# Antibody Fv designs against the Teratosphaeria Ecp2 effector protein domain-containing protein

Target: MGIKTIITAITSMTLSGIASGSPVLAERANTTGFWNTNPNQGEQSCYASDYFKKVDYAVYVGYPWQDFGNSGCGKLQDCIEDAAEADGDWKLSEWGCSSYNGYVEGKVVYITFRASLRGHADGINACLTTAFPSVNGFNCPQY

Starting heavy (HC) and light (LC) chains, each numbered sequentially: VH: QVQLQQSDAELVKPGASVKISCKASGYKSRSGEAHWAKQKPEQGLEWIGYIFRKVDLTKYNEKFKGKATLTADKSSSTAYMQLNSLTSEDSAVYFCKRGKASHWGQGTTLTVSS VL: DIQMTQSPASLSVSVGETVTITCRASENTYYSVAWYQQKQGKSPQLLVYAADILADGVPSRFSGSGSGTQYSLKINSLQSEDFGSYYCQHHNSSLRTFGGGTRLEIK

Computed backbone of the complex, before any changes:
Amino acid sequence: MGIKTIITAITSMTLSGIASGSPVLAERANTTGFWNTNPNQGEQSCYASDYFKKVDYAVYVGYPWQDFGNSGCGKLQDCIEDAAEADGDWKLSEWGCSSYNGYVEGKVVYITFRASLRGHADGINACLTTAFPSVNGFNCPQY
Amino acid sequence: QVQLQQSDAELVKPGASVKISCKASGYKSRSGEAHWAKQKPEQGLEWIGYIFRKVDLTKYNEKFKGKATLTADKSSSTAYMQLNSLTSEDSAVYFCKRGKASHWGQGTTLTVSS
Amino acid sequence: DIQMTQSPASLSVSVGETVTITCRASENTYYSVAWYQQKQGKSPQLLVYAADILADGVPSRFSGSGSGTQYSLKINSLQSEDFGSYYCQHHNSSLRTFGGGTRLEIK
């Protein structure tokens, strides 16, 4: 079902951050959003974890990987980096964008990243909507 | 080195509209972004809104919806704010901020007088 | 909307003194607070963001602190160029509300 990959996605998002070895930070992590690792085509879910001044995002998009690919990933990364510049005070890090390998067919695009501050989801959601025009309802939390 | 140049001071009559520009030099904004703020004489700063032109995102302080309209040129380094249906309450200095938070324009003084 | 209540509204101090300006948010801003300096007749300049990170080129006599709903800007060993107005701002939501400002005047 949709729960079996929560640990993998969260672990992947936090590996570089947790490498700093701060066990107190785990008490500050909160999650919001709807968790669904296998959205139908044209649907999505965005999951966010609060991590001491930072927000880790995991986005699952029901969209064929073959139609997005590394080129789509690069354009999306550039857009979110431009959104950070537009807002003026946050940075994008820990970027991941790939076919979600929990299923054979590559029908889910999986995007992970860290925002250096809270309250910046408007630009993130606009970038996602632009990148996936056939997918509605992007609503990543401000947090 | 980034410099933001805002349009010159305006003296206008009530009911008019004005369009204030904010032009960047030494910096190319791929996003067409700008934040805008209002400051009445001897008063504090009031955030108006921002535009992220690349994805057609505009966000406004509720107080300024219908009063302010934010736009930006796709290919130029110029962002704009139009203020409509001007009254004496719109008399203020208007600032733009583009790029990193340390890059503010010099301000544009708007005086609305009958 | 998150409201930012800034105090004091004005403060008269001498060069060399230490100043603390506070900003209270109507709800938790999770460190998403910035501080700006505005000298008379000039544009605002960023001093601090993310509650406690100094912007590039800002002297170390400035520092920010706080969490939750309470945030402070501290100026150690005040210099003559530090007089002017100071504003906090949050962006933990879709609004980017400023505090009411603090005028810092020479005594």

All structures and binding effects described here were computed rather than measured.

## Design 1

Mutating HC Phe52 to Glu and HC Lys97 to Gly was predicted to be severely harmful. In CDR-H2, Phe52 had rested against target Asp82, Ala83, Ala86 and Cys127, while Lys97 in CDR-H3 had grazed target Asp87. The mutant could not be placed reliably, so its contacts were unknown, and the starting design remained the parent sequence.

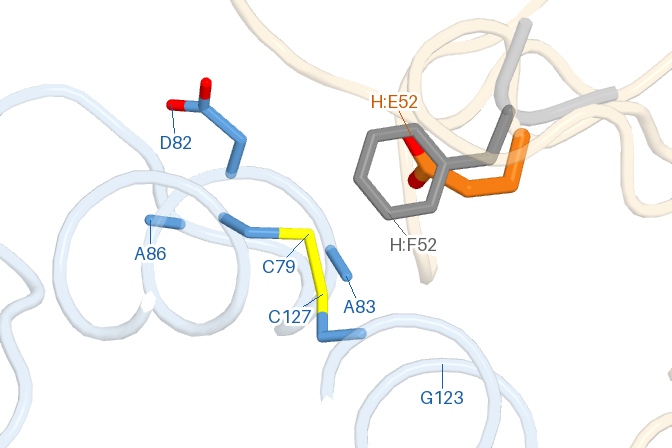
HC Phe52 to Glu (old side chain gray, new orange) near target Asp82, Ala83 and Cys127 (blue). Dashes in these pictures mark polar contacts in a single prediction; a bond that most other predictions lack is treated as absent in the text.

## Design 2

LC Ser32 to Trp had a neutral predicted effect. Where the CDR-L1 serine had just reached target Arg118, the indole covered Lys53, Val55, Leu117 and Arg118. However, the pose shifted and LC Arg96 lost its salt bridge to target Asp87, possibly offsetting the added contact. The mutation was dropped.

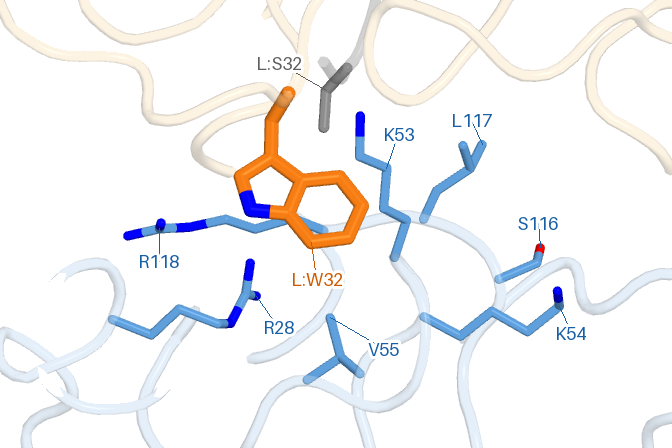
LC Ser32 to Trp beside target Lys53, Val55, Leu117 and Arg118.

## Design 3

LC Tyr49 to Met with LC Arg96 to His was predicted to be harmless, though not adopted. Framework position 49 went from skimming target Asp89 to lying against Asp87 and Trp90. In CDR-L3, His96 lost the arginine's bridge to target Asp87, while in the shifted pose HC Lys54 gained one to target Asp78.

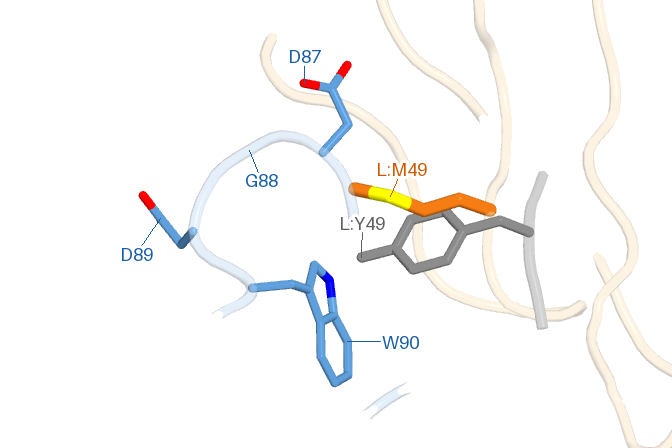
LC Tyr49 to Met near target Asp87, Asp89 and Trp90.

## Design 4

For HC Gly99 to Asp and LC Ser93 to Glu, the predicted effect was negligible. Both CDR3 positions stayed peripheral, Asp99 near target Glu85 and Asp87, and Glu93 near target Gly119 and Gln142. HC Lys97 and Lys100 gained salt bridges, but the parent sequence was kept.

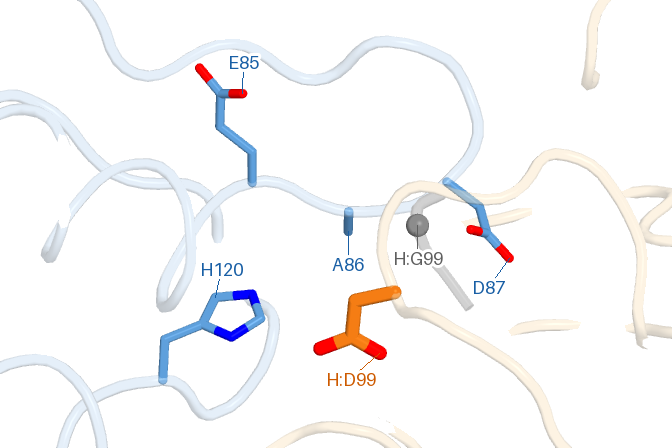
HC Gly99 to Asp near target Glu85, Ala86 and Asp87, with the old binder laid onto the new pose.

## Design 5

HC Val55 to Asn plus LC Ser93 to Tyr had a negative predicted effect and was discarded. Val55 in CDR-H2 had sat against helical target residues Ala126 and Cys127; asparagine instead hydrogen-bonded to the Ala126 backbone. Tyr93 reached target Gln142, the pose moved, and the LC Arg96 bridge broke. Lost nonpolar contact was a plausible cause, though neither mutation was tested alone.

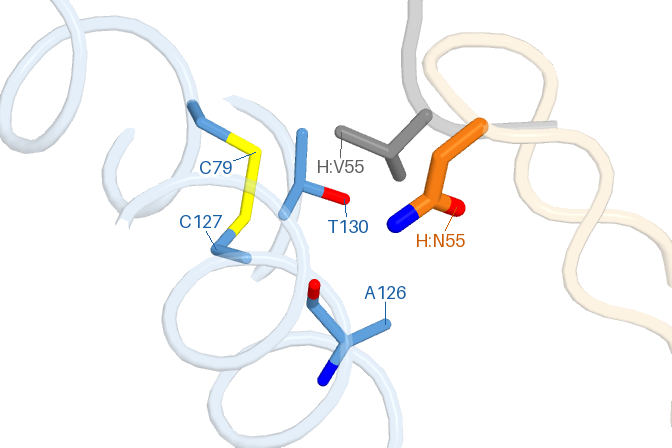
HC Val55 to Asn beside target Ala126 and Cys127.

## Design 6

On its own, HC Phe52 to Glu was predicted to be harmful and was rejected. Glutamate only brushed target Asp82 and Ala83, losing the ring's contacts with Ala86 and Cys127. A carboxylate probably suited this largely nonpolar patch poorly, especially beside an aspartate. The larger loss in design 1 suggested that HC Lys97 to Gly had added to the damage there.

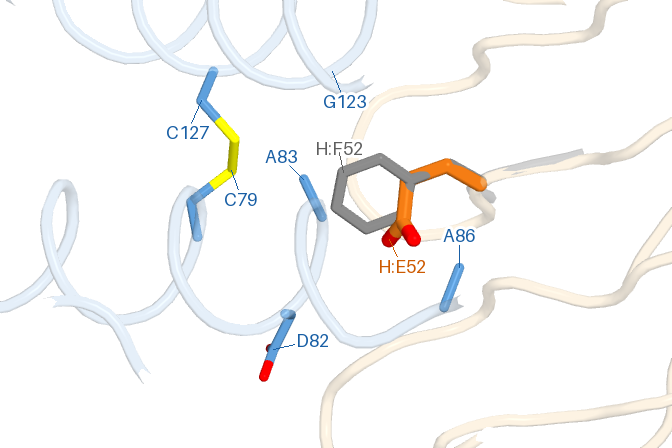
HC Phe52 to Glu among target Asp82, Ala83, Ala86 and Cys127.

## Design 7

HC Ser31 to Lys had a positive predicted effect. The CDR-H1 serine had made only glancing contact with target Asp82 and Ala86, whereas lysine lay along Asp82, where its length and positive charge likely suited the acidic helix. LC Tyr49 also gained contact with target Gly88 and Leu117. This became the parent sequence.

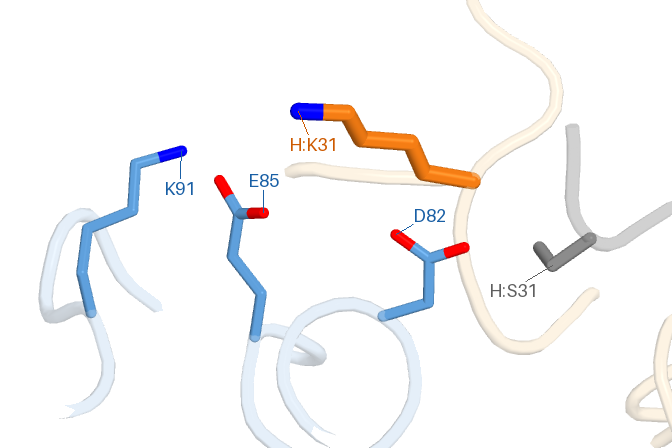
HC Ser31 to Lys near target Asp82 and Glu85, with the old binder laid onto the new pose.

## Design 8

Together, HC Glu33 to Tyr and LC Asn92 to Tyr were predicted to be helpful. In CDR-H1, Tyr33 replaced a loosely engaged acid near target Glu85, contacting Ala83 and Glu85 and hydrogen-bonding to the Ala83 backbone. In CDR-L3, Tyr92 gave up the asparagine's hydrogen bond to target Arg118, lay against Gln142 and Tyr143, and made a backbone hydrogen bond with Gln142. Reduced repulsion and added aromatic contact could each have contributed. Both mutations entered the parent sequence.

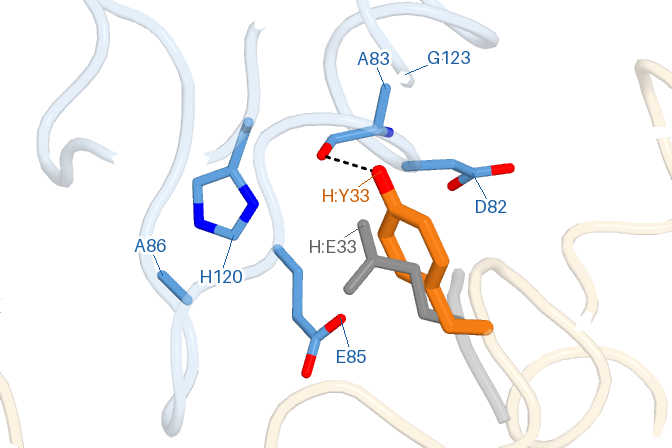
HC Glu33 to Tyr near target Ala83, Glu85 and Ala86.

## Design 9

The predicted effect of HC Ala101 to Gly with LC Tyr49 to Arg was neutral, and neither was retained. Position 101 in CDR-H3 stayed clear of the target. Tyr49 had contacted target Asp87, Trp90 and Leu117, with a hydrogen bond to Trp90, while arginine merely approached Asp87 and Asp89. The contacts did not explain why this cost so little.

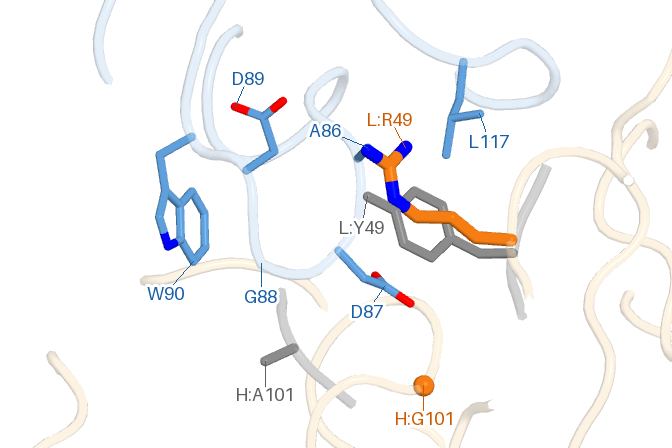
LC Tyr49 to Arg and HC Ala101 to Gly, with target Asp87, Asp89, Trp90 and Leu117.

## Design 10

HC Tyr33 to Arg and HC Ala101 to Phe were jointly predicted to be harmful. Arg33 kept the hydrogen bond to target Ala83 and bridged to Glu85 and Asp122, while Phe101 reached target Asp87. However, HC Lys59 lost its own bridge to Asp122, and LC contacts with target Trp90 were lost. The new contacts may have displaced useful ones, and the pair was rejected.

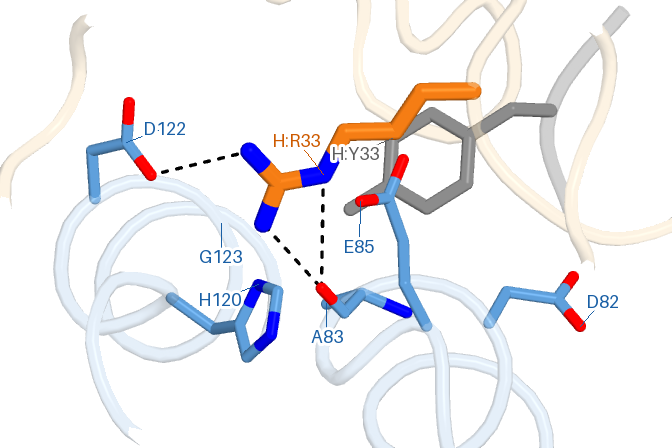
HC Tyr33 to Arg among target Ala83, Glu85 and Asp122.

## Design 11

Changing LC Tyr31 to Lys and LC Ser32 to Arg gave a negative predicted effect. Lys31 abandoned the tyrosine's contact with target Lys53, while Arg32 engaged target Leu117 and Tyr143. The pose shifted, separating LC Tyr30 from target Arg118 and HC Lys59 from target Asp122. Positive charge may have been unwelcome near these basic loops. The parent sequence stood.

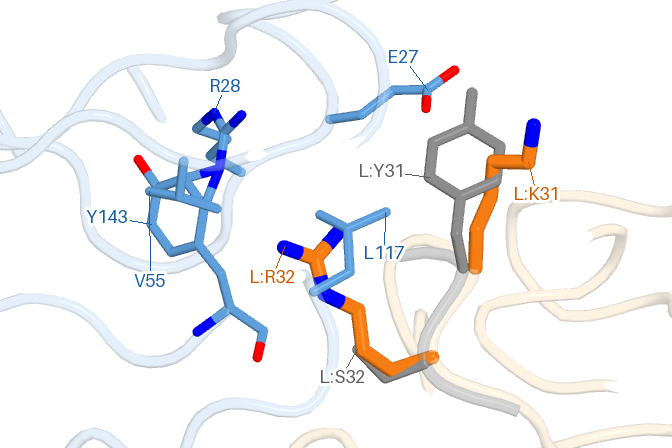
LC Tyr31 to Lys and LC Ser32 to Arg near target Glu27, Leu117 and Tyr143, with the old binder laid onto the new pose.

## Design 12

HC Lys100 to Pro with LC Ser32 to Val was predicted to be harmless but no improvement, and was set aside. In CDR-H3, proline exchanged the lysine's hydrogen bond to the target Glu81 backbone for contact with Glu85 and Asp87. Val32 sat closer against target Arg118, while LC Ile53 lost touch with target Trp90.

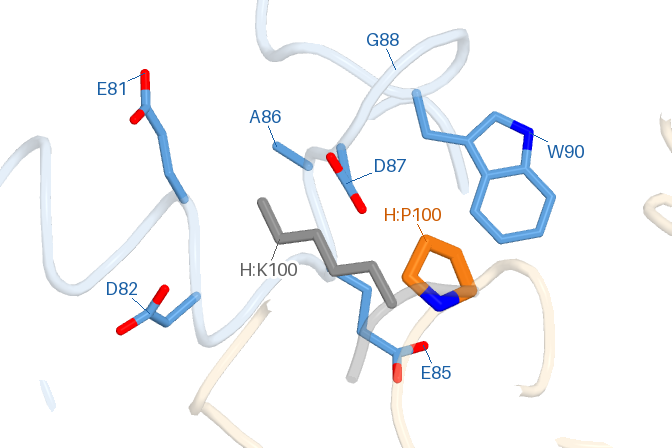
HC Lys100 to Pro near target Glu81, Glu85 and Asp87.

## Design 13

HC Lys100 to Gly alone had no appreciable predicted effect. The hydrogen bond to target Glu81 disappeared, leaving only faint contact with Glu85, so the lysine appeared dispensable. The parent sequence was unchanged.

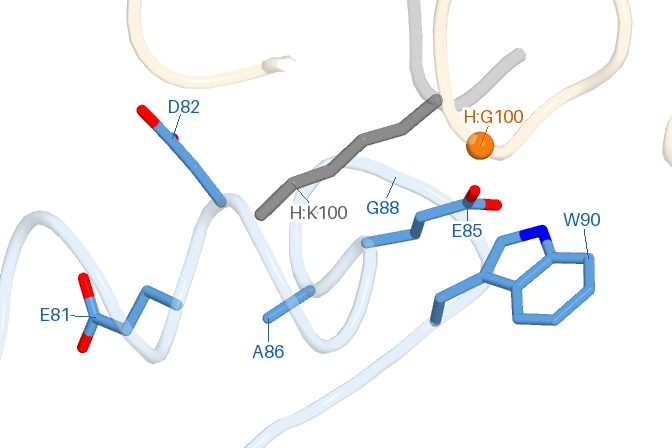
HC Lys100 to Gly near target Glu81 and Glu85.

## Design 14

Mutating HC Tyr50 to Phe and LC Arg96 to Leu was predicted to be harmless, with no gain to carry forward. Position 50 in CDR-H2 lost its light touch on target Asp122, and position 96 its hydrogen bond to the target Gly119 backbone. As in design 3, the pose shifted and the arginine seemed replaceable.

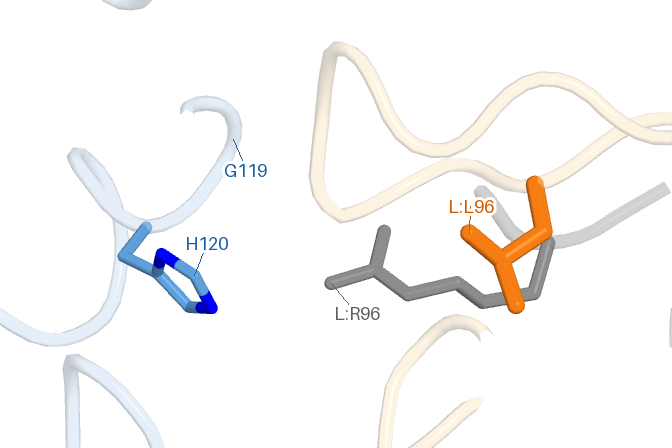
LC Arg96 to Leu near target Gly119 and His120.

## Design 15

For LC Tyr31 to Trp and LC Ala50 to Phe, the predicted effect was neutral. Trp31 kept contact with target Lys53 and added Arg118, while Phe50 in CDR-L2 settled against target Lys53 and Leu117, which alanine had only skimmed. As in design 2, extra bulk on these loops brought no evident benefit and was not kept.

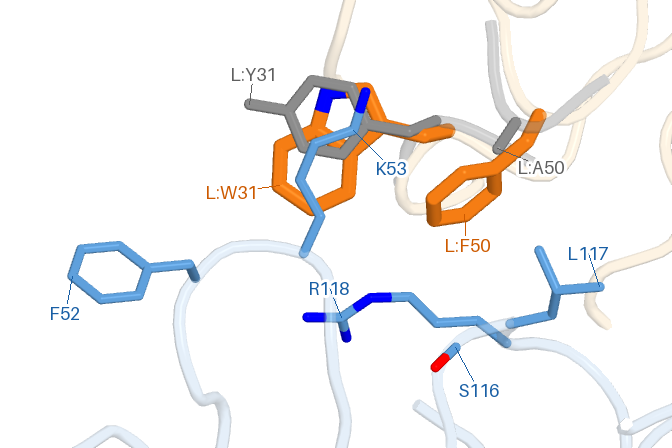
LC Tyr31 to Trp and LC Ala50 to Phe beside target Lys53, Leu117 and Arg118.

## Design 16

HC Lys100 to Pro combined with LC Tyr92 to Phe was predicted to be helpful, and both were kept. Pro100 traded the Glu81 hydrogen bond for contact with target Trp90, while Phe92 released target Gln142 but stayed against Tyr143. Nonpolar contact with these aromatics may have helped. Proline had brought no gain with a different partner in design 12, but Phe92 was never tested alone, so credit remained shared.

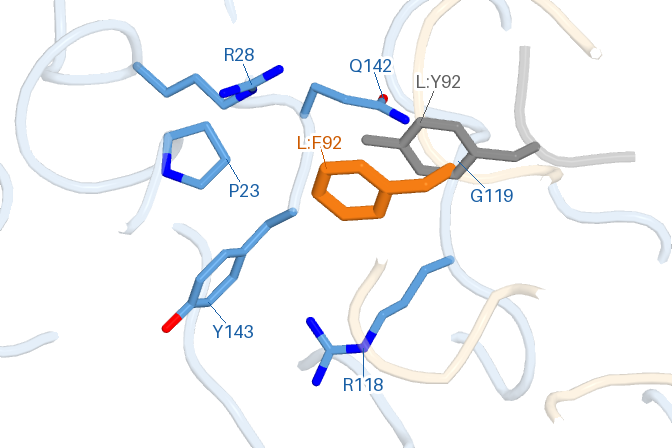
LC Tyr92 to Phe near target Gln142 and Tyr143.

## Final sequence and target preferences

Design 16 was the best overall, with a confidently modelled interface and much better predicted binding than the start. It carried HC Ser31 to Lys, HC Glu33 to Tyr, HC Lys100 to Pro and LC Asn92 to Phe.

Final sequence: VH: QVQLQQSDAELVKPGASVKISCKASGYKSRKGYAHWAKQKPEQGLEWIGYIFRKVDLTKYNEKFKGKATLTADKSSSTAYMQLNSLTSEDSAVYFCKRGPASHWGQGTTLTVSS VL: DIQMTQSPASLSVSVGETVTITCRASENTYYSVAWYQQKQGKSPQLLVYAADILADGVPSRFSGSGSGTQYSLKINSLQSEDFGSYYCQHHFSSLRTFGGGTRLEIK

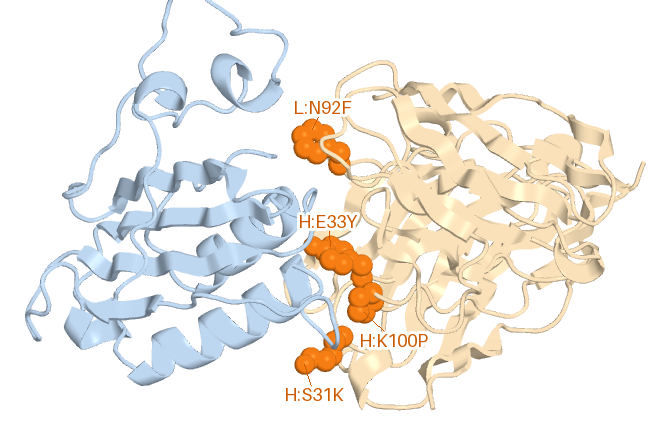
The final complex, with the target pale blue, the binder pale orange and side chains that differ from the start as orange spheres.

On the target's helices, the predictions favored nonpolar contact bordered by positive charge. HC Phe52, Val55 and Leu57 covered the surface around target Ala83, Ala126 and Cys127. HC Lys31 and Lys54 formed salt bridges to target Asp82, Lys54 also to Asp78, and HC Lys59 to Asp122. Of these positions, only HC 31 and 52 were tested singly.

At the target's loops, the best design used rings: HC Tyr33 against Glu85, HC Pro100 against Trp90, LC Phe92 against Tyr143, and LC Tyr30 and Tyr31 against Arg118 and Lys53. LC 49, LC 96 and HC 100 appeared tolerant, and more LC bulk near target Leu117 offered no predicted gain.

The predictions argued most directly against an acid at HC 52. With less certainty, because the mutations came in pairs, they also disfavored a polar residue at HC 55, arginine at HC 33, and basic residues at LC 31 and 32.